Tuning a minibinder against a Bacillus EssD-like domain

The surface this binder covers is one face of a helix on the target, together with the loops beside it, and it mixes greasy side chains with charged and polar ones. The target is a type VII secretion system EssD-like domain-containing protein from Bacillus, possibly just one domain of it, and the binder is a helical minibinder of 72 residues. The structures and binding effects here all come from prediction, so treat them as plausible estimates that nobody has measured.

Target sequence: MVLAPDVEYTSPSGHTYKTDSERRITSVEGELKIGDAKRNPYAQRKAGQNGPNGRNDRLKDDGGHLIASMFEGSGDIDNLVAMNSQINRSGGKWYSLEQKWSQALADGKTVKVKIEPIYSDDSIRPSQFKIAYEINGETKKIRMKNQSGG

Starting binder: QSFNLRNMKLEDVKTPRDFKMYILFLQAHYIKGERDPKELRRKAKEALEKAKKELPGNKEIIKLLKNVVKRI

The binder lays its first helix across the site, with the flanking loops and its third helix touching the edges. Each mutant is made from the running best and compared with it, beginning with the starting design.

The first mutant combines Gln27Arg, Lys32Gly and Glu34Asp, and it is a much poorer predicted binder. In the starting design, Gln27 on the first helix hydrogen bonds to the backbone of target Gly35 and rests against Met70. Binder Lys32, further along, hydrogen bonds to target Asn88, lies against Tyr95 and forms a salt bridge with Glu98, while binder Glu34, in the next loop, hydrogen bonds to target Ser90. The mutant cannot be placed reliably on the target. Losing the lysine side chain is a plausible cause, but the changes cannot be judged separately.

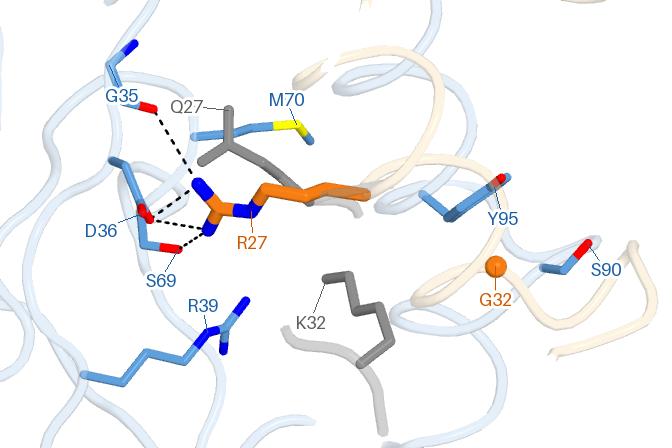
Gln27Arg and Lys32Gly near target Gly35, Met70 and Tyr95, with old side chains in gray, new ones in orange and target residues in blue. The close-ups each come from a single predicted structure, whose polar contacts are dashed; a bond that most other predictions lack is treated as absent in the text.

Gly33Asp, in the loop after the first helix, is computed to be strongly unfavorable. The glycine has no consistent contact with the target, and the mutant has no trustworthy binding mode, so contacts offer no explanation. The starting design stays.

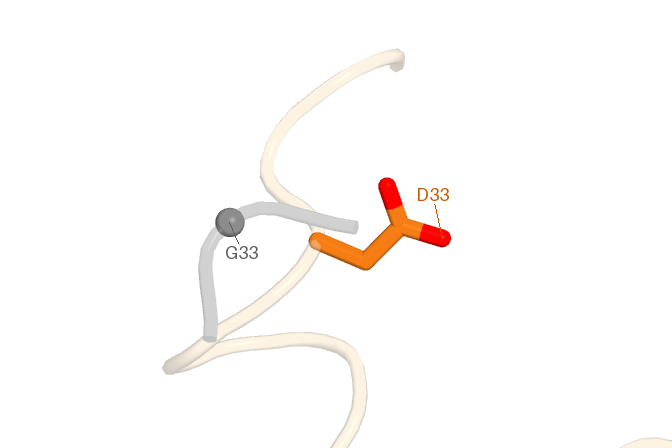
Gly33Asp overlaid on the earlier pose, with no target residue close enough to draw.

Arg71Leu, on the third helix, is expected to hurt a great deal. The arginine forms a salt bridge with target Asp36, and with leucine the prediction no longer settles on a complex. Leucine can offer a carboxylate neither charge nor hydrogen bonds, which probably leaves this edge of the interface unanchored.

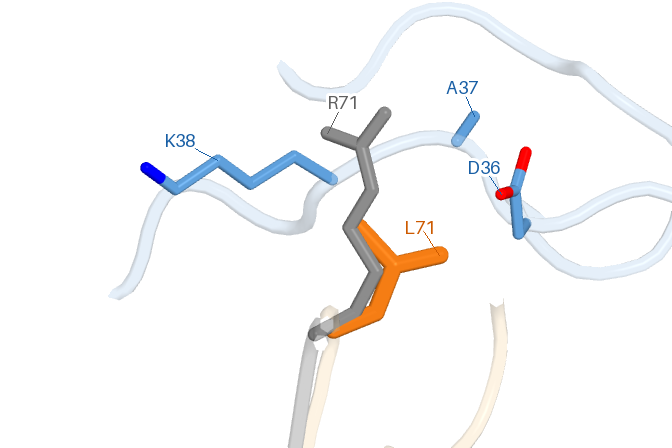
Arg71Leu overlaid on the earlier pose, beside target Asp36, Ala37 and Lys38.

Ile23Val, on the first helix, also gives a far poorer predicted binder, with an uncertain placement. The isoleucine only grazes target Ile34, and valine is just one carbon smaller. That marginal contact does not account for so large an effect.

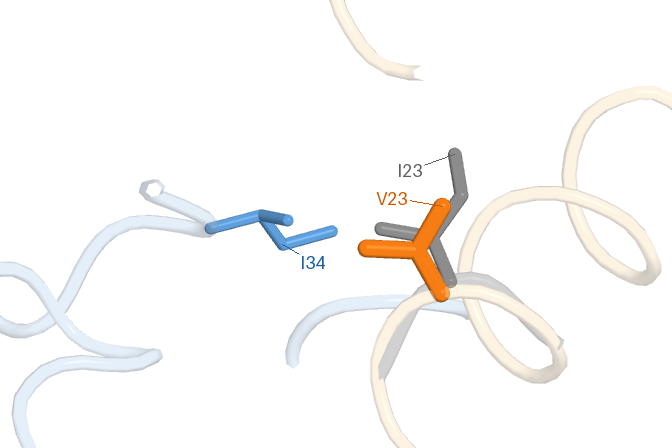
Ile23Val overlaid on the earlier pose, near target Ile34.

With Asn67Glu, on the third helix, the computed effect is highly unfavorable. The asparagine touches target Asp36 and hydrogen bonds to it, whereas the mutant yields no dependable complex. A likely reason is that glutamate replaces a hydrogen bond donor with a negative charge right beside another one.

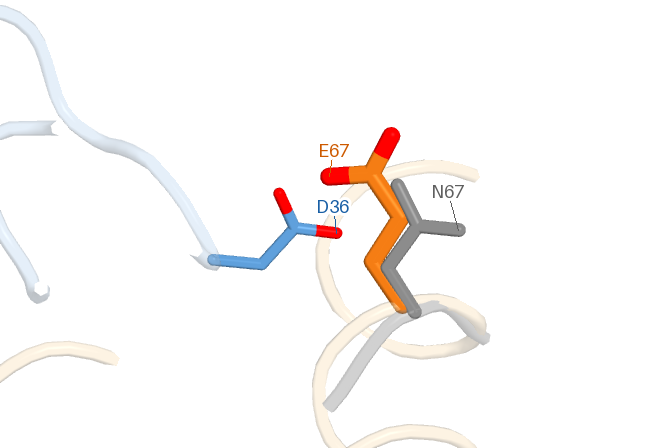
Asn67Glu overlaid on the earlier pose, next to target Asp36.

Leu5Phe, in the binder's N-terminal loop, is computed to be favorable. The leucine touches only target Gln99, while the phenylalanine also reaches Met70, Tyr95 and Ser102. The broad ring seems to cover nonpolar surface that leucine leaves open between the target helix and the neighboring loop. The backbone of binder Ile31 also gains a hydrogen bond to target Gln44. This mutant becomes the running best.

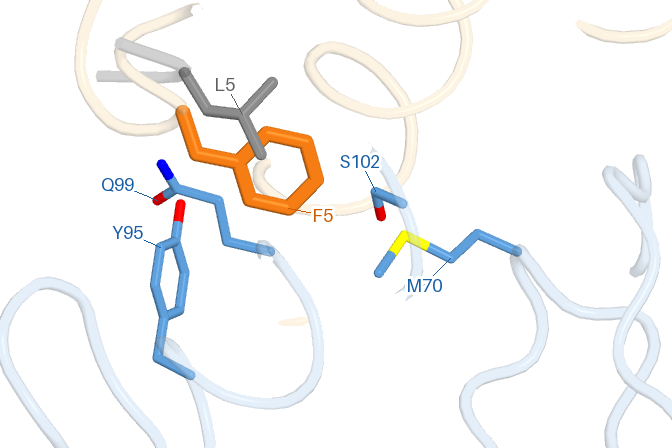
Leu5Phe among target Met70, Tyr95, Gln99 and Ser102.

Lys20Tyr, on the first helix, is expected to hurt badly. The lysine lies against target Ile34 and Ala106, a reminder that its long carbon chain can serve as a packing surface. With tyrosine there is no convincing docked structure, perhaps because a wide, stiff ring cannot follow the same path between those residues.

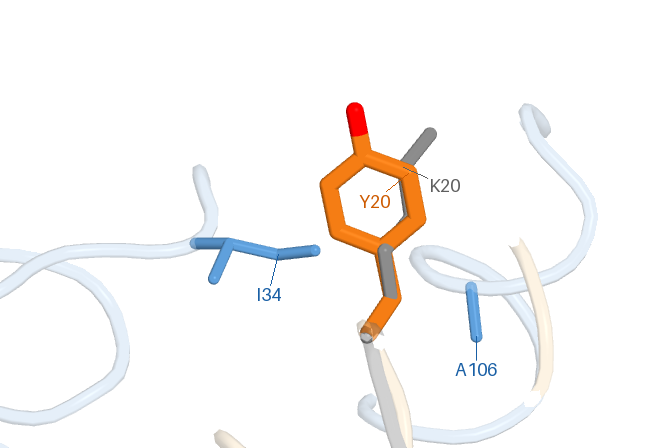
Lys20Tyr overlaid on the earlier pose, with target Ile34 and Ala106.

Lys32His makes a much poorer predicted binder. Histidine keeps the hydrogen bond to the backbone of target Asn88 and still leans on Asn88 and Tyr95. However, it loses the bond to the Asn88 side chain, and the salt bridge with Glu98 becomes an ordinary hydrogen bond. Other contacts shift too, with binder Ile31 trading target Gln44 for Arg39. A shorter, mostly neutral side chain apparently cannot stand in for lysine's reach and charge.

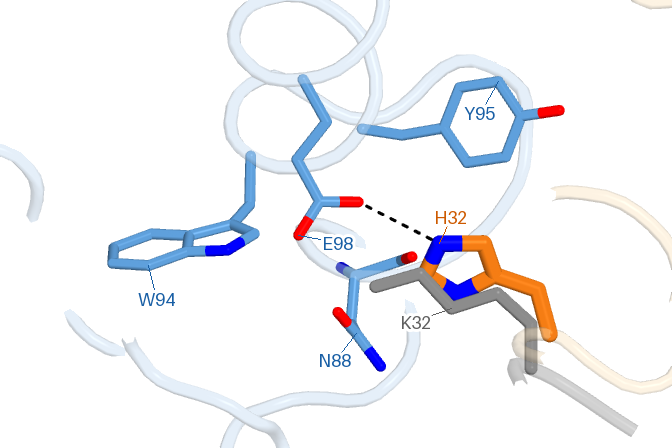
Lys32His with target Asn88, Trp94, Tyr95 and Glu98.

Arg6Glu, in the N-terminal loop, is computed to be roughly neutral. Both side chains touch target Ser90, which is uncharged and so has little reason to favor either sign. Elsewhere, binder Arg71 comes close to the like charge of target Lys38. The running best keeps Arg6.

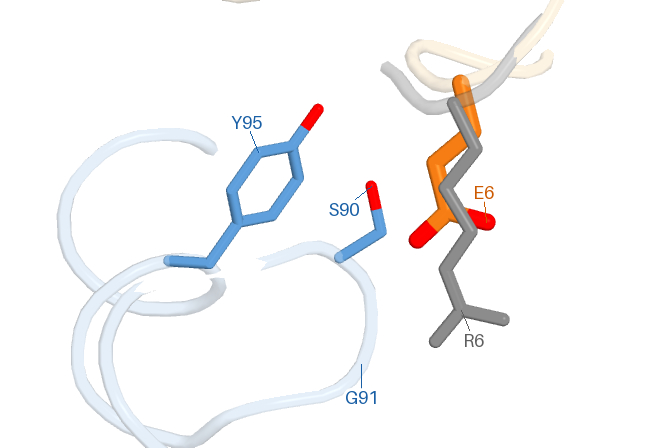
Arg6Glu near target Ser90, Gly91 and Tyr95.

For Arg17Tyr, early in the first helix, the prediction is strongly unfavorable. The arginine rests on target Ala106 and Asp107 and forms a salt bridge with the latter. The mutant's position on the target is unresolved. Tyrosine cannot supply that charge pairing, which may be what secures this end of the helix.

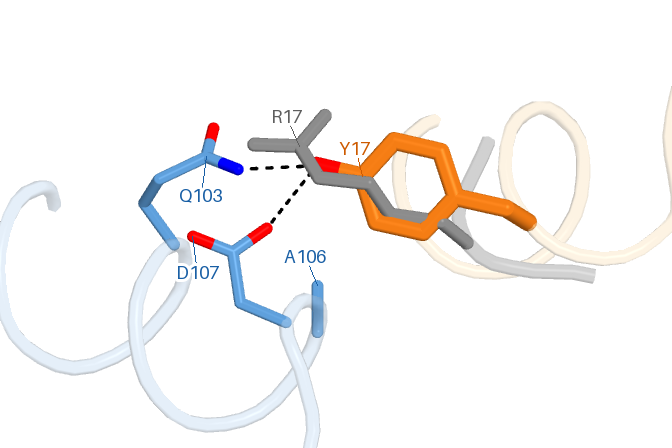
Arg17Tyr near target Gln103, Ala106 and Asp107.

Leu24Trp, Gly33Glu and Glu34Asp together are expected to hurt severely, and no reliable complex emerges. In the running best, Leu24 sits in the middle of the first helix, nestled among target Ile34, Met70, Phe71 and Ser102. Binder Gly33 has no steady partner, and binder Glu34 hydrogen bonds to target Ser90. Tryptophan could well be too large for the leucine's space, but either loop change might contribute.

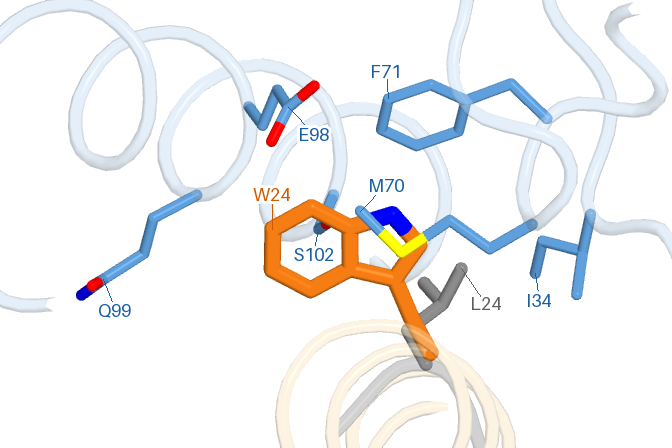
Leu24Trp overlaid on the earlier pose, among target Ile34, Met70, Phe71 and Ser102.

Lys32Tyr is computed to be very unfavorable. The lysine's links to target Asn88, Tyr95 and Glu98 give way to a complex too uncertain to interpret. Like histidine, tyrosine puts a ring in place of a flexible chain with a positive tip, and both results suggest that this polar corner needs the lysine's combination of shape and charge.

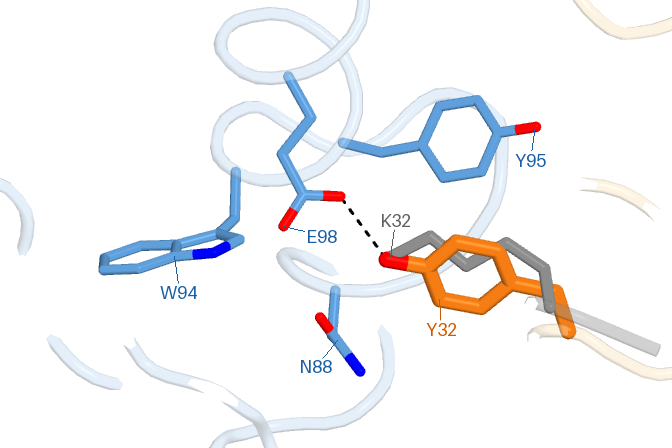
Lys32Tyr with target Asn88, Trp94, Tyr95 and Glu98.

Ala28Met, on the first helix, gives a better predicted binder. Alanine touches only target Met70, while methionine keeps that contact and extends to Tyr95 and Glu98. Its flexible, nonpolar chain probably fills room that a methyl group leaves empty. There is some give and take, since binder Phe5 loses target Tyr95, Arg6 loses Ser90, and the Tyr30 backbone loses a hydrogen bond to Arg39. Met28 joins Phe5 in the running best.

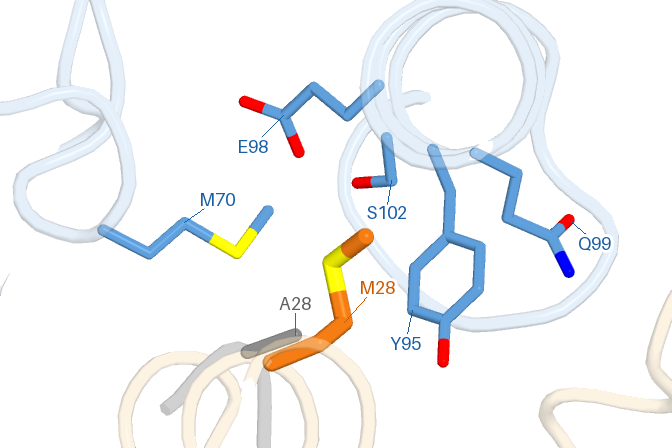
Ala28Met with target Met70, Tyr95, Glu98, Gln99 and Ser102.

Arg71His is expected to hurt. The arginine lies against target Asp36 and Lys38 and forms a salt bridge with Asp36. Histidine hydrogen bonds to the side chain and backbone of Asp36, but gives up the packing and the salt bridge. It also removes the like charge near Lys38, which evidently does not compensate. Taken with the leucine result, this points to the value of a long, positive side chain here, and Arg71 stays.

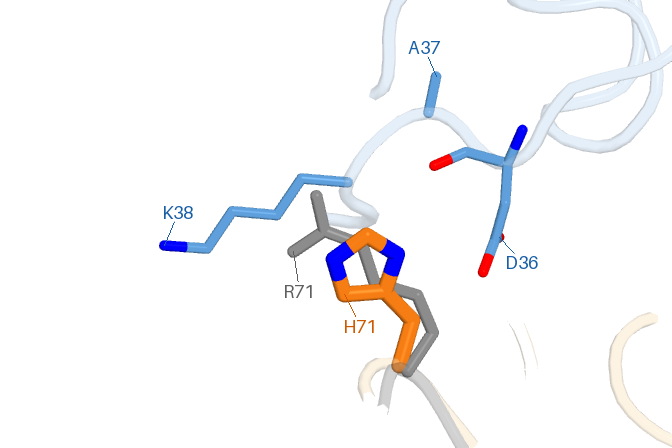
Arg71His beside target Asp36, Ala37 and Lys38.

The combination of Gln27Leu, Gly33Asp and Lys43Met is computed to be favorable. At binder position 27, glutamine's hydrogen bond to the backbone of target Gly35 and its contact with Asp36 are replaced by leucine sitting against Ala37 and Met70, both suitable partners for a greasy side chain. The new Asp33 forms a salt bridge with target Arg39. Position 43, on the binder's second helix, has no lasting target contact either way. Binder Tyr30 also regains its backbone bond to target Arg39, while Asn67 stops packing against Asp36.

No single change can take the credit. Notice that Gly33Asp alone is strongly unfavorable in the starting design, so its predicted effect seems to depend on the surrounding sequence. All three changes are carried into the running best.

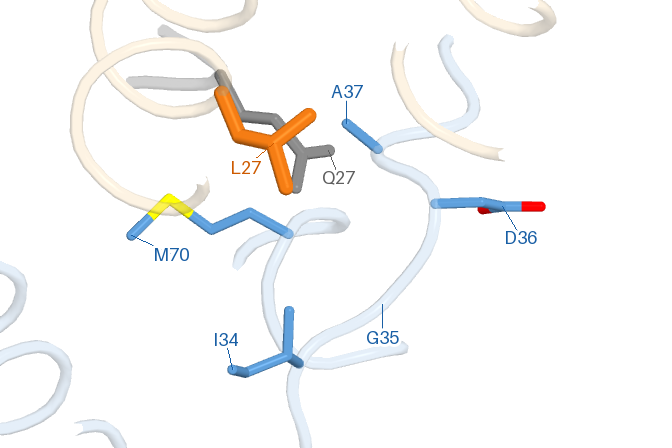
Gln27Leu near target Gly35, Asp36, Ala37 and Met70.

Leu24His is a far poorer predicted binder. Leucine here touches target Ile34 and Ser102. Histidine keeps those, adds Met70 and Phe71, and hydrogen bonds to Ser102 and the Met70 backbone, while binder Glu34 and Arg71 lose some packing elsewhere. The extra contacts look attractive, but placing a polar ring in a largely nonpolar hollow may cost more than the new bonds repay. Leu24 is retained.

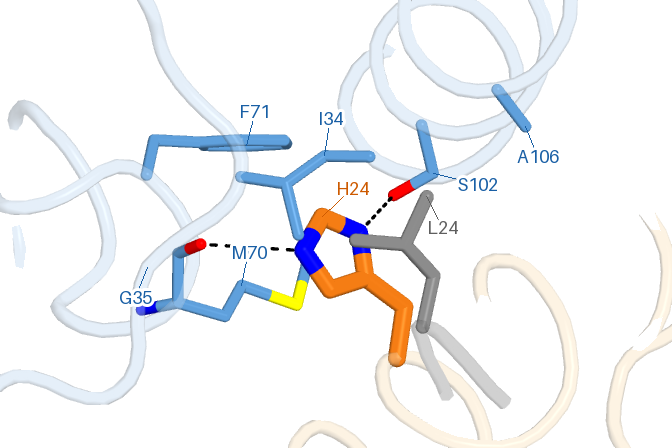
Leu24His among target Ile34, Met70, Phe71 and Ser102.

Lys63Arg, on the third helix, is expected to make little difference. Neither side chain engages the target consistently, and the charge is the same. A hydrogen bond appears between binder Arg6 and target Ser90 without any clear predicted benefit, so the running best is unchanged.

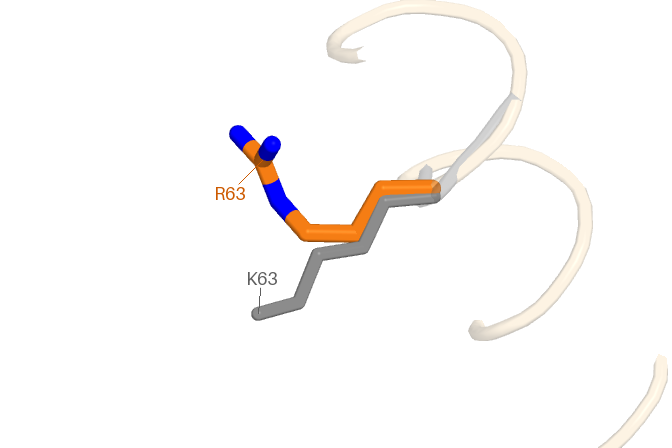
Lys63Arg, with no target residue close enough to draw.

Arg6Ser leaves predicted binding about where it is. In this background the loop arginine has no stable contact with the target, and neither does serine. As with glutamate earlier, the position looks tolerant, and the change is not kept.

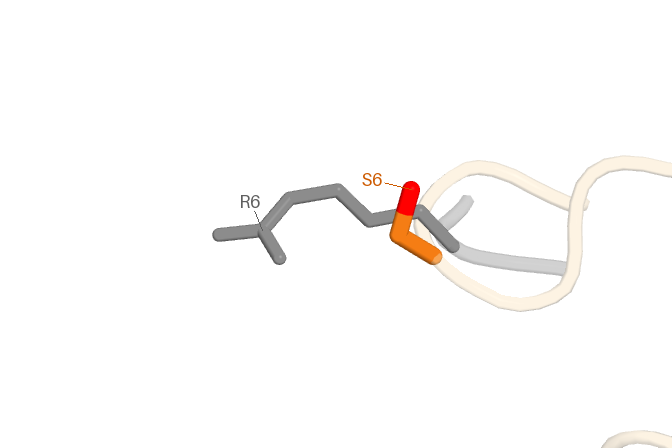
Arg6Ser, with no target residue within drawing range.

Phe3Tyr, in the N-terminal loop, is computed to be essentially neutral. Phenylalanine contributes a backbone hydrogen bond to target Gln99, whereas tyrosine instead rests against Gln103. One peripheral contact seems to be worth about as much as the other, and Phe3 stays.

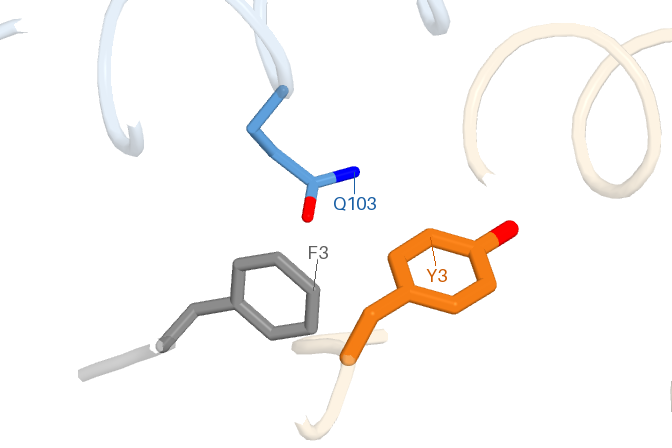
Phe3Tyr near target Gln103, with the old binder overlaid on the new pose.

The best design overall therefore carries Leu5Phe, Gln27Leu, Ala28Met, Gly33Asp and Lys43Met. It is a far better predicted binder than the starting design, and its interface is modelled with confidence.

Final binder: QSFNFRNMKLEDVKTPRDFKMYILFLLMHYIKDERDPKELRRMAKEALEKAKKELPGNKEIIKLLKNVVKRI

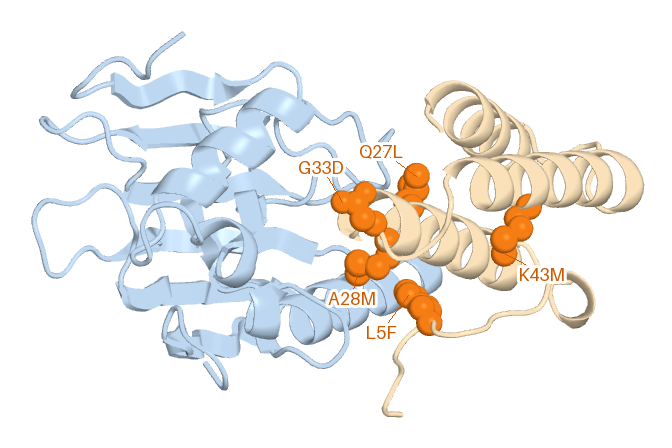
The whole final complex, with the target in pale blue, the binder in pale orange and the side chains that differ from the start as orange spheres.

What the predictions favor on this target is a well-filled nonpolar center with matched charges around it. The center runs from target Ile34 and Met70 to Tyr95, Gln99 and Ser102. The binder covers it with leucine at 24, an aromatic ring at 5 and a long, flexible methionine at 28, with Ile31 also against target Met70. Leucine at 27 fits this pattern, though its support comes only from a combined mutant.

Around the rim, the predictions favor long, positive side chains facing the target's acids: binder Arg17 at Asp107, Lys32 at Glu98 and Asn88, and Arg71 at Asp36. Binder Asp33 can pair with target Arg39, but it is favorable only as part of that same combination. Lys20 and Ile23 are best left as they are, while positions 3, 6 and 63 tolerate the replacements tried. The things to avoid are rings in place of the lysines and arginines at 17, 20, 32 and 71, an uncharged side chain at 71, an acid at 67 beside target Asp36, and a polar ring at 24, even one that makes new hydrogen bonds.